# A nanobody against a phage tail terminator protein

The surface this nanobody covers combines a stretch of helix with a neighbouring loop. It belongs to a phage tail terminator protein from Candidatus Accumulibacter. All structures and binding outcomes here are computational estimates, and none has been measured.

Target sequence: MLGLEPLLRARLAEIPGLTGVYGAPDEVESGSARKVPPCLFVRWGGYHVIERAHGHKSVRVDSRWHVVLVLHNNLDPADGSPARADAATLLDAVLAKLLGWRPGSGYGPLALADEAKPPTYRAGVLRFPIAVTSQLVVSGS

Starting nanobody: QVQLQESGGGLVQPGGSLRLSCAASGSIFSSSILGWYRQPPGKQREWVATILPSGEANYADSVKGRFAISRDNAKNTVYLQMNDLKPEDTAVYYCNAFNPLGDSWGQGTQVTVSS

In silico complex, binder last:
Amino acid sequence: MLGLEPLLRARLAEIPGLTGVYGAPDEVESGSARKVPPCLFVRWGGYHVIERAHGHKSVRVDSRWHVVLVLHNNLDPADGSPARADAATLLDAVLAKLLGWRPGSGYGPLALADEAKPPTYRAGVLRFPIAVTSQLVVSGS
Amino acid sequence: QVQLQESGGGLVQPGGSLRLSCAASGSIFSSSILGWYRQPPGKQREWVATILPSGEANYADSVKGRFAISRDNAKNTVYLQMNDLKPEDTAVYYCNAFNPLGDSWGQGTQVTVSS
């Protein structure tokens, strides 16, 4: 299940204009302070079992992944924000790279998760989370 | 889809300057991520600079402080100002526009830095 992380990072690194695409633990307060925006963080969000094969040797799971776009909010002009324009462009690029993308190696095509979280603002940094899922079959011996 | 056309390449002496232009056709220029890439003789294409819709720019380490990327959304044009040119800057320079519908590339313009 975690083998999807390097595939996600490589796919997202194809988007120009990012300083980097990182895999990080769920750190709310400190991880992005050492990385220069605009950047992406990729985090595993767990799994959901969809189907168990009779005999319990095979399980189909829906693996959840969080992609977080991090931007500086350096200036907010009266009727528009350059950060919001960059966010729109970069988020659309993330969706274009991921939705329907087939990573291979037994991972199904990526789909948008059915719940979105709002962007957050902390210490001059905007965070825009996207959640995606990929199905895979996990087998025992 | 966006069509891109570079201009402004040529022969220049070391320490000289050139300004590359890339004219774009298409209604989504202002929302695109724009960039310059180069392919030195016998080498792979390499990234030079990127500019976001806000005007925020990033540069390869080899060109920082010497090159400046800018965009003019009213003219659908992206520029690369190249100062203090060195022989290792010799390459075909390509303009790129990236958006959700895909990449667009120009045909390239030759820059030659020779003493």

Numbering runs sequentially along each chain and does not follow an antibody scheme. Each round makes one or two swaps in the template, the best design so far, and compares the variant with it.

## The CDR side chains facing the helix and loop

Round 1 makes S54F in CDR2, and predicted affinity is far lower than the template's. The binder's S54 rests against target P82 and hydrogen-bonds to target D86 through both backbone and side chain. With phenylalanine, the model cannot place the nanobody reliably. The swap removes a hydroxyl suited to an acidic partner and adds a bulky ring, and either change could explain the loss.

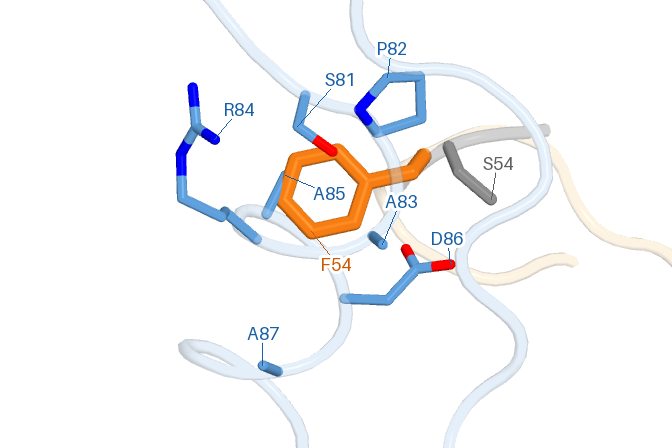
S54F, laid onto the earlier pose near target P82 and D86, with the old side chain gray, the new one orange and target residues blue. Throughout, dashed lines are the polar contacts of just the one model drawn; a bond that most other predictions lack is treated as absent in the text.

The F98V variant of round 2 will presumably bind much more weakly than the template. In CDR3, F98 lies against target P16, A93 and K97, reaching both loop and helix. The valine variant has no dependable binding position. Valine is hydrophobic too, but it is short and branches close to the backbone, so it probably cannot span that distance.

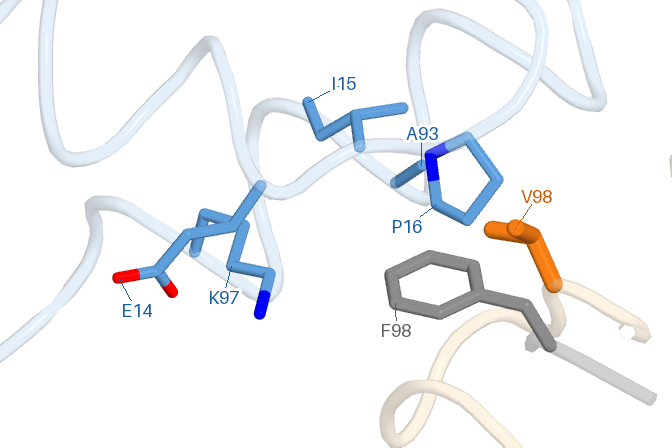
F98V beside target P16, A93 and K97.

Round 3 models T50Y in CDR2, and the swap appears to impair binding. The binder's T50 sits against P16 and G17 of the target loop, whereas the tyrosine variant's placement is uncertain. Glycine has no side chain, so a partner here comes close to the target's backbone, where a long, rigid ring may be hard to fit.

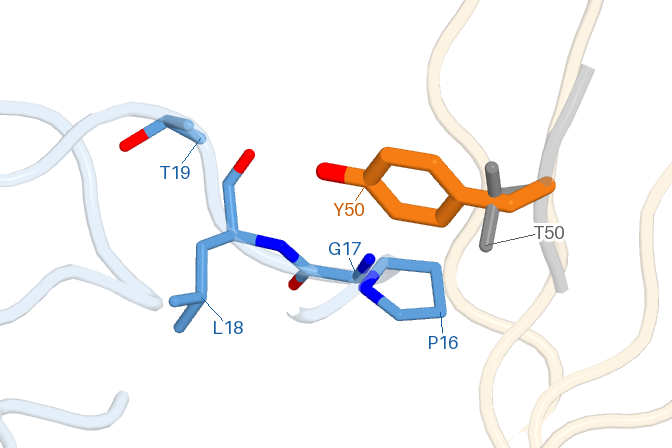
T50Y beside the target loop from P16 to T19.

Round 4 assesses L52R, also in CDR2, and the variant is predicted to bind far less strongly than the template. L52 contacts target D86 and L90. Arginine might seem a natural partner for the aspartate, yet no trustworthy complex emerges. A likely reading is that the site needs leucine's nonpolar shape, and that a nearby acid cannot repay the cost of burying a long, charged side chain.

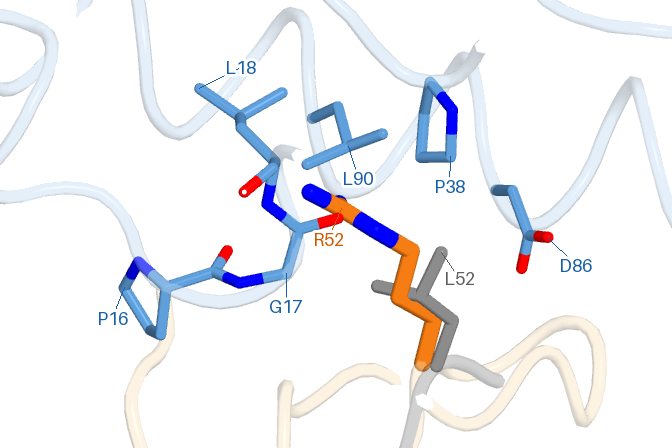
L52R, laid onto the earlier pose near target P38, D86 and L90.

Round 5 brings I33D in CDR1, with predicted affinity greatly diminished. The binder's I33 nestles against target P16 and T89, and with aspartate the docking becomes unreliable. A carboxylate gives up favourable contact with water when it is buried, and neither neighbour offers a positive charge in return, which plausibly accounts for the result.

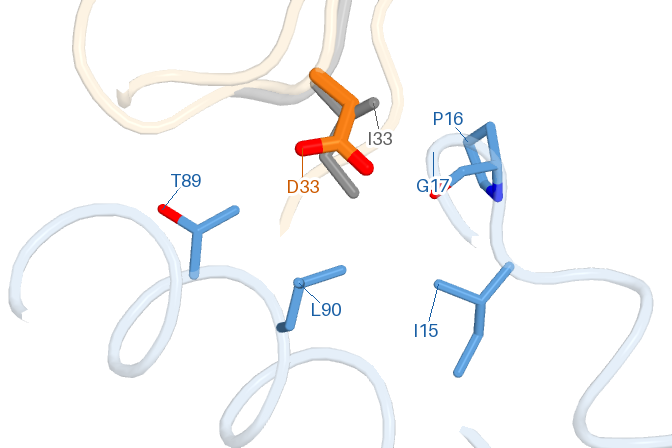
I33D, laid onto the earlier pose near target P16, T89 and L90.

Round 6 pairs L52V with F98M, and modelled affinity is far lower than the template's. The contacts of L52 with target D86 and L90, and of F98 with target P16, A93 and K97, give way to an unresolved binding mode. Valine shortens one side chain and methionine makes the other more flexible. Neither can be blamed individually, but staying hydrophobic is evidently not enough.

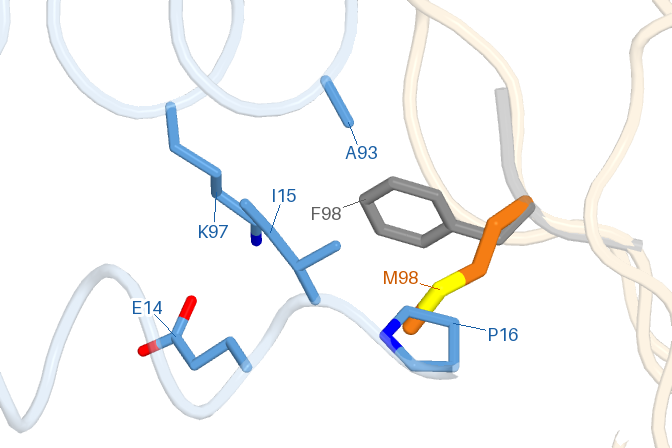
F98M, laid onto the earlier pose near target P16, A93 and K97.

## Along CDR2 and beside the CDR3 contact

The N58V variant of round 7 is expected to bind more strongly than the template. At the end of CDR2, N58 only grazes target G17 and T19, while valine settles against G17. A compact nonpolar group may cover this part of the loop better than an amide that makes little use of its polarity. N58V enters the template.

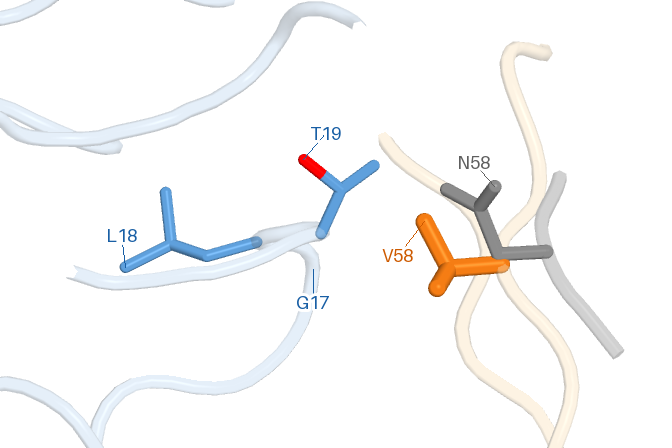
N58V beside target G17, L18 and T19.

Round 8 models N99G in CDR3, which appears to weaken binding. Neither asparagine nor glycine keeps a consistent contact with the target, so the contacts do not explain the result. Glycine might loosen CDR3 in this template, but that is conjecture. N99 stays.

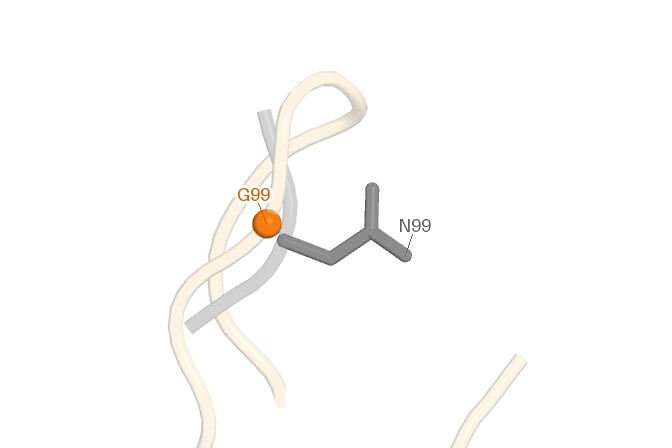
N99G, with no target residue close enough to be drawn.

Round 9 assesses T50L together with P53I, and the variant is predicted to bind more strongly than the template. The binder's position 50 moves from target P16 and G17 to G17 and L18. Position 53 leaves target T89 for A85 and D86, and its backbone now hydrogen-bonds to D86. Unlike proline, isoleucine has a backbone NH to donate, which suits an acidic neighbour.

The whole nanobody also shifts. Its framework residues Y37 and W47 gain hydrogen bonds to the backbone of target G17 and T19, respectively. The binder's I33 trades target P16 for L90, its L52 loses target L90, and its S31 gives up a backbone hydrogen bond to target T89. The gain may come from this rearrangement as a whole, and neither swap can claim it alone. Both are carried forward.

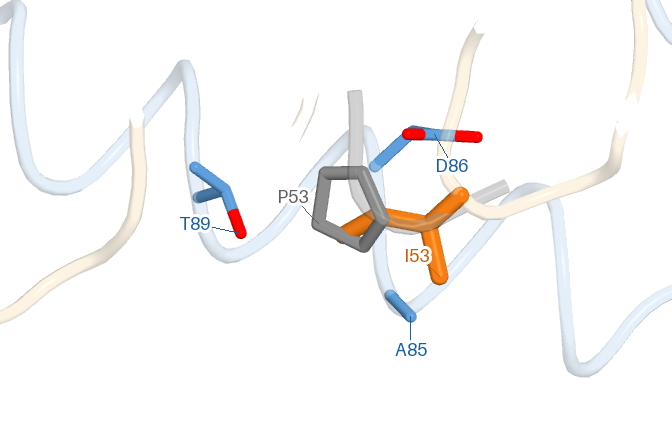
P53I beside target A85, D86 and T89.

Round 10 combines L52Y and S54G, and computed affinity is sharply diminished. In the new template, L52 lies against target P38 and D86, while S54 still touches target P82 and hydrogen-bonds to D86. The double variant finds no convincing position on the target. Tyrosine may crowd its site and glycine removes the serine hydroxyl, but their effects cannot be separated.

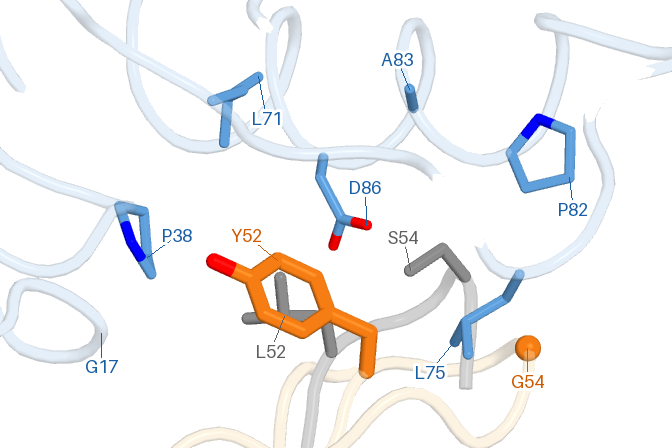
L52Y and S54G, laid onto the earlier pose near target P38, P82 and D86.

## CDR3 between the loop and the helix

Round 11 makes F98L, and predicted affinity is higher than the template's. By now the binder's F98 contacts target I15, P16, T89 and A93. Leucine gives up I15 but keeps the others, while the binder's I33 gains contact with target D86 and its Y37 with target P16.

Leucine reaches further than valine, is less bulky than phenylalanine and has a more defined shape than methionine, so it may let the surfaces sit closer. Valine and methionine were tried before the nanobody shifted, however, which limits the comparison. F98L joins the template.

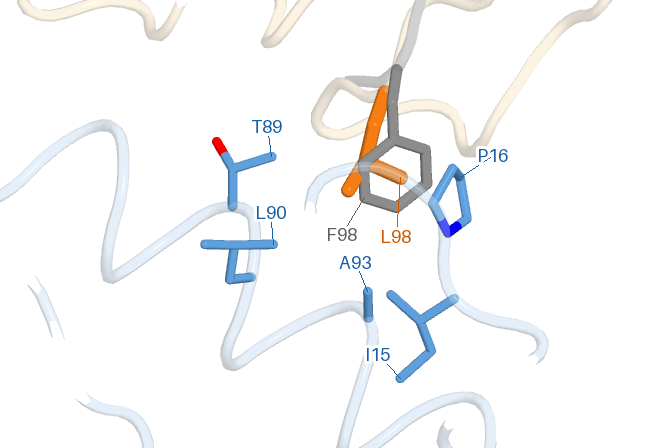
F98L beside target I15, P16, T89 and A93.

The N99S variant of round 12 will presumably bind on par with the template. Asparagine and serine both just brush target T89. Exchanging small polar residues at the margin of the interface seems to matter little, and the template keeps N99.

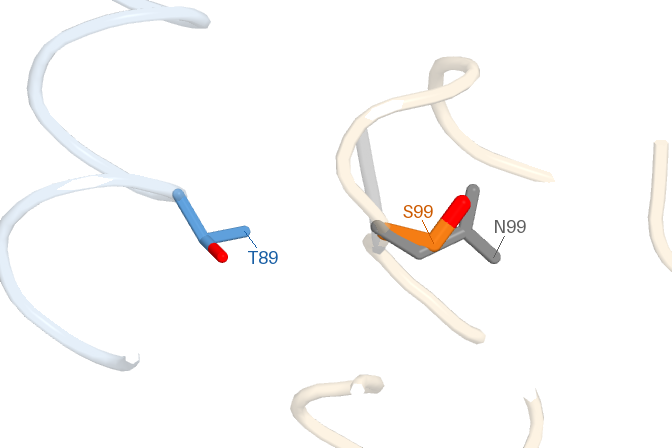
N99S beside target T89.

Round 13 models N99G again, now in the updated template, and it appears to leave binding essentially unaffected. Glycine, like asparagine, makes only a glancing contact with target T89. The same swap was unfavourable in round 8, so its effect seems to depend on the surrounding design, though the contacts do not show how. It is not adopted.

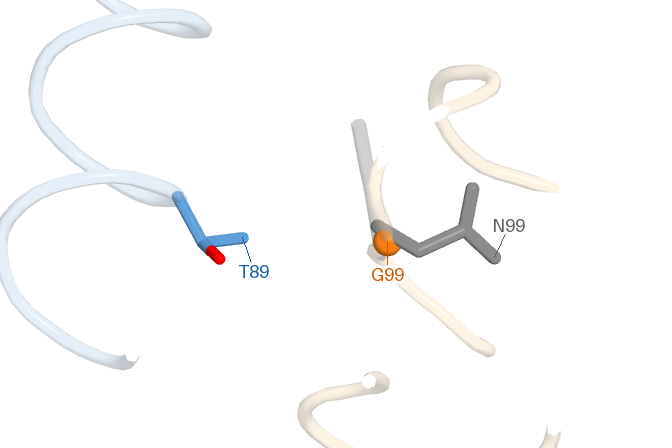
N99G beside target T89.

Round 14 assesses N96L at the base of CDR3, and the variant is computed to bind far less strongly than the template. N96 rests against target P16, and with leucine the model no longer settles on a credible complex. A nonpolar residue might look well matched to proline, but the space may be too tight, or the amide may help support CDR3. The contact alone does not decide this.

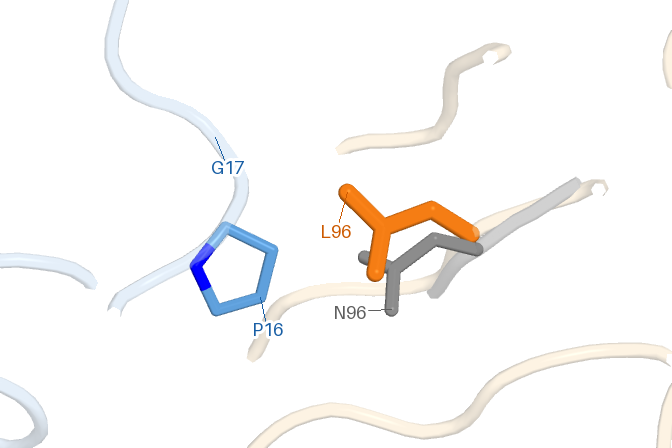
N96L, laid onto the earlier pose near target P16 and G17.

## The CDR2 turn and the edge of CDR1

Round 15 brings S54T, with predicted affinity greatly diminished. Serine's contact with target P82 and its hydrogen bonds to D86 give way to an uncertain placement. Threonine keeps a hydroxyl, so that group alone is not sufficient. Its extra methyl probably crowds the site or disturbs the turn, suggesting that size matters here, as it may have with phenylalanine.

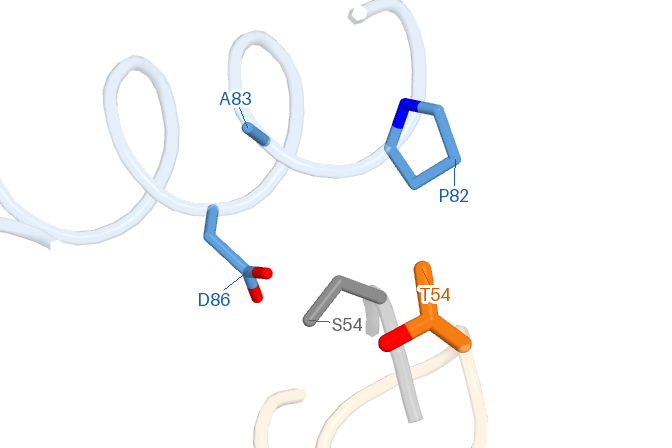
S54T, laid onto the earlier pose near target P82, A83 and D86.

Round 16 pairs S31M with S54G, and modelled affinity is far lower than the template's. The binder's S31 only skims target T89, whereas S54 is firmly engaged with target P82 and D86. No reliable arrangement is found for the variant. Suspicion falls on S54G, which also appears in round 10, but it is never tested alone and methionine could contribute.

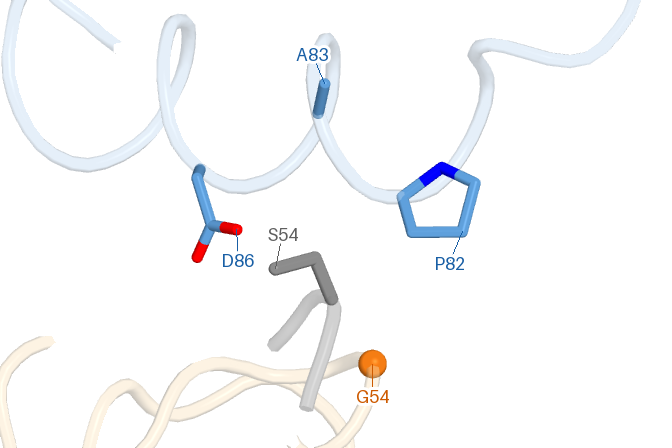
S54G, laid onto the earlier pose near target P82, A83 and D86.

## What this surface asks of a binder

The best design is the template from round 11, carrying T50L, P53I, N58V and F98L. It is predicted to bind far better than the starting nanobody, and its interface is modelled with confidence.

Final nanobody: QVQLQESGGGLVQPGGSLRLSCAASGSIFSSSILGWYRQPPGKQREWVALILISGEAVYADSVKGRFAISRDNAKNTVYLQMNDLKPEDTAVYYCNALNPLGDSWGQGTQVTVSS

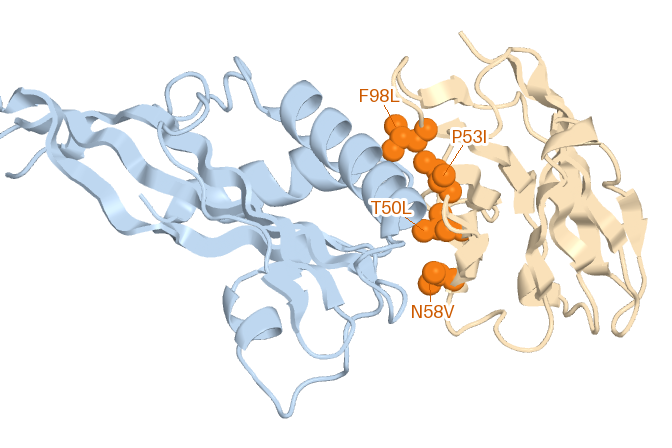
The whole final complex, with the target pale blue, the binder pale orange and side chains that differ from the start as orange spheres.

On the target helix, the predictions favor hydrogen bonds to D86 from serine at binder position 54 and from the backbone at position 53, which holds isoleucine. Around these they favor medium-sized aliphatic side chains: the binder's I33 against target D86, T89 and L90, its L52 against target P38 and D86, and its L98 bridging target P16, T89 and A93.

On the target loop, they favor the binder's L50 over G17 and L18, its N96 beside P16, and valine at position 58. Framework Y37 and W47 supply hydrogen bonds to the loop's backbone. The binder's D103 also meets target P16, and its E56, initially close to the like charge of target D86, ends up hydrogen-bonded to target H72. These framework and acidic residues are never varied, so their importance is untested.

The predictions argue against aspartate at binder position 33, arginine at 52, tyrosine at 50, leucine at 96 and valine at 98, and against replacing S54, even with threonine. Position 99 tolerates small residues in the final template but gains nothing from them. Overall, they favor closely fitted nonpolar side chains around precisely placed hydrogen bonds.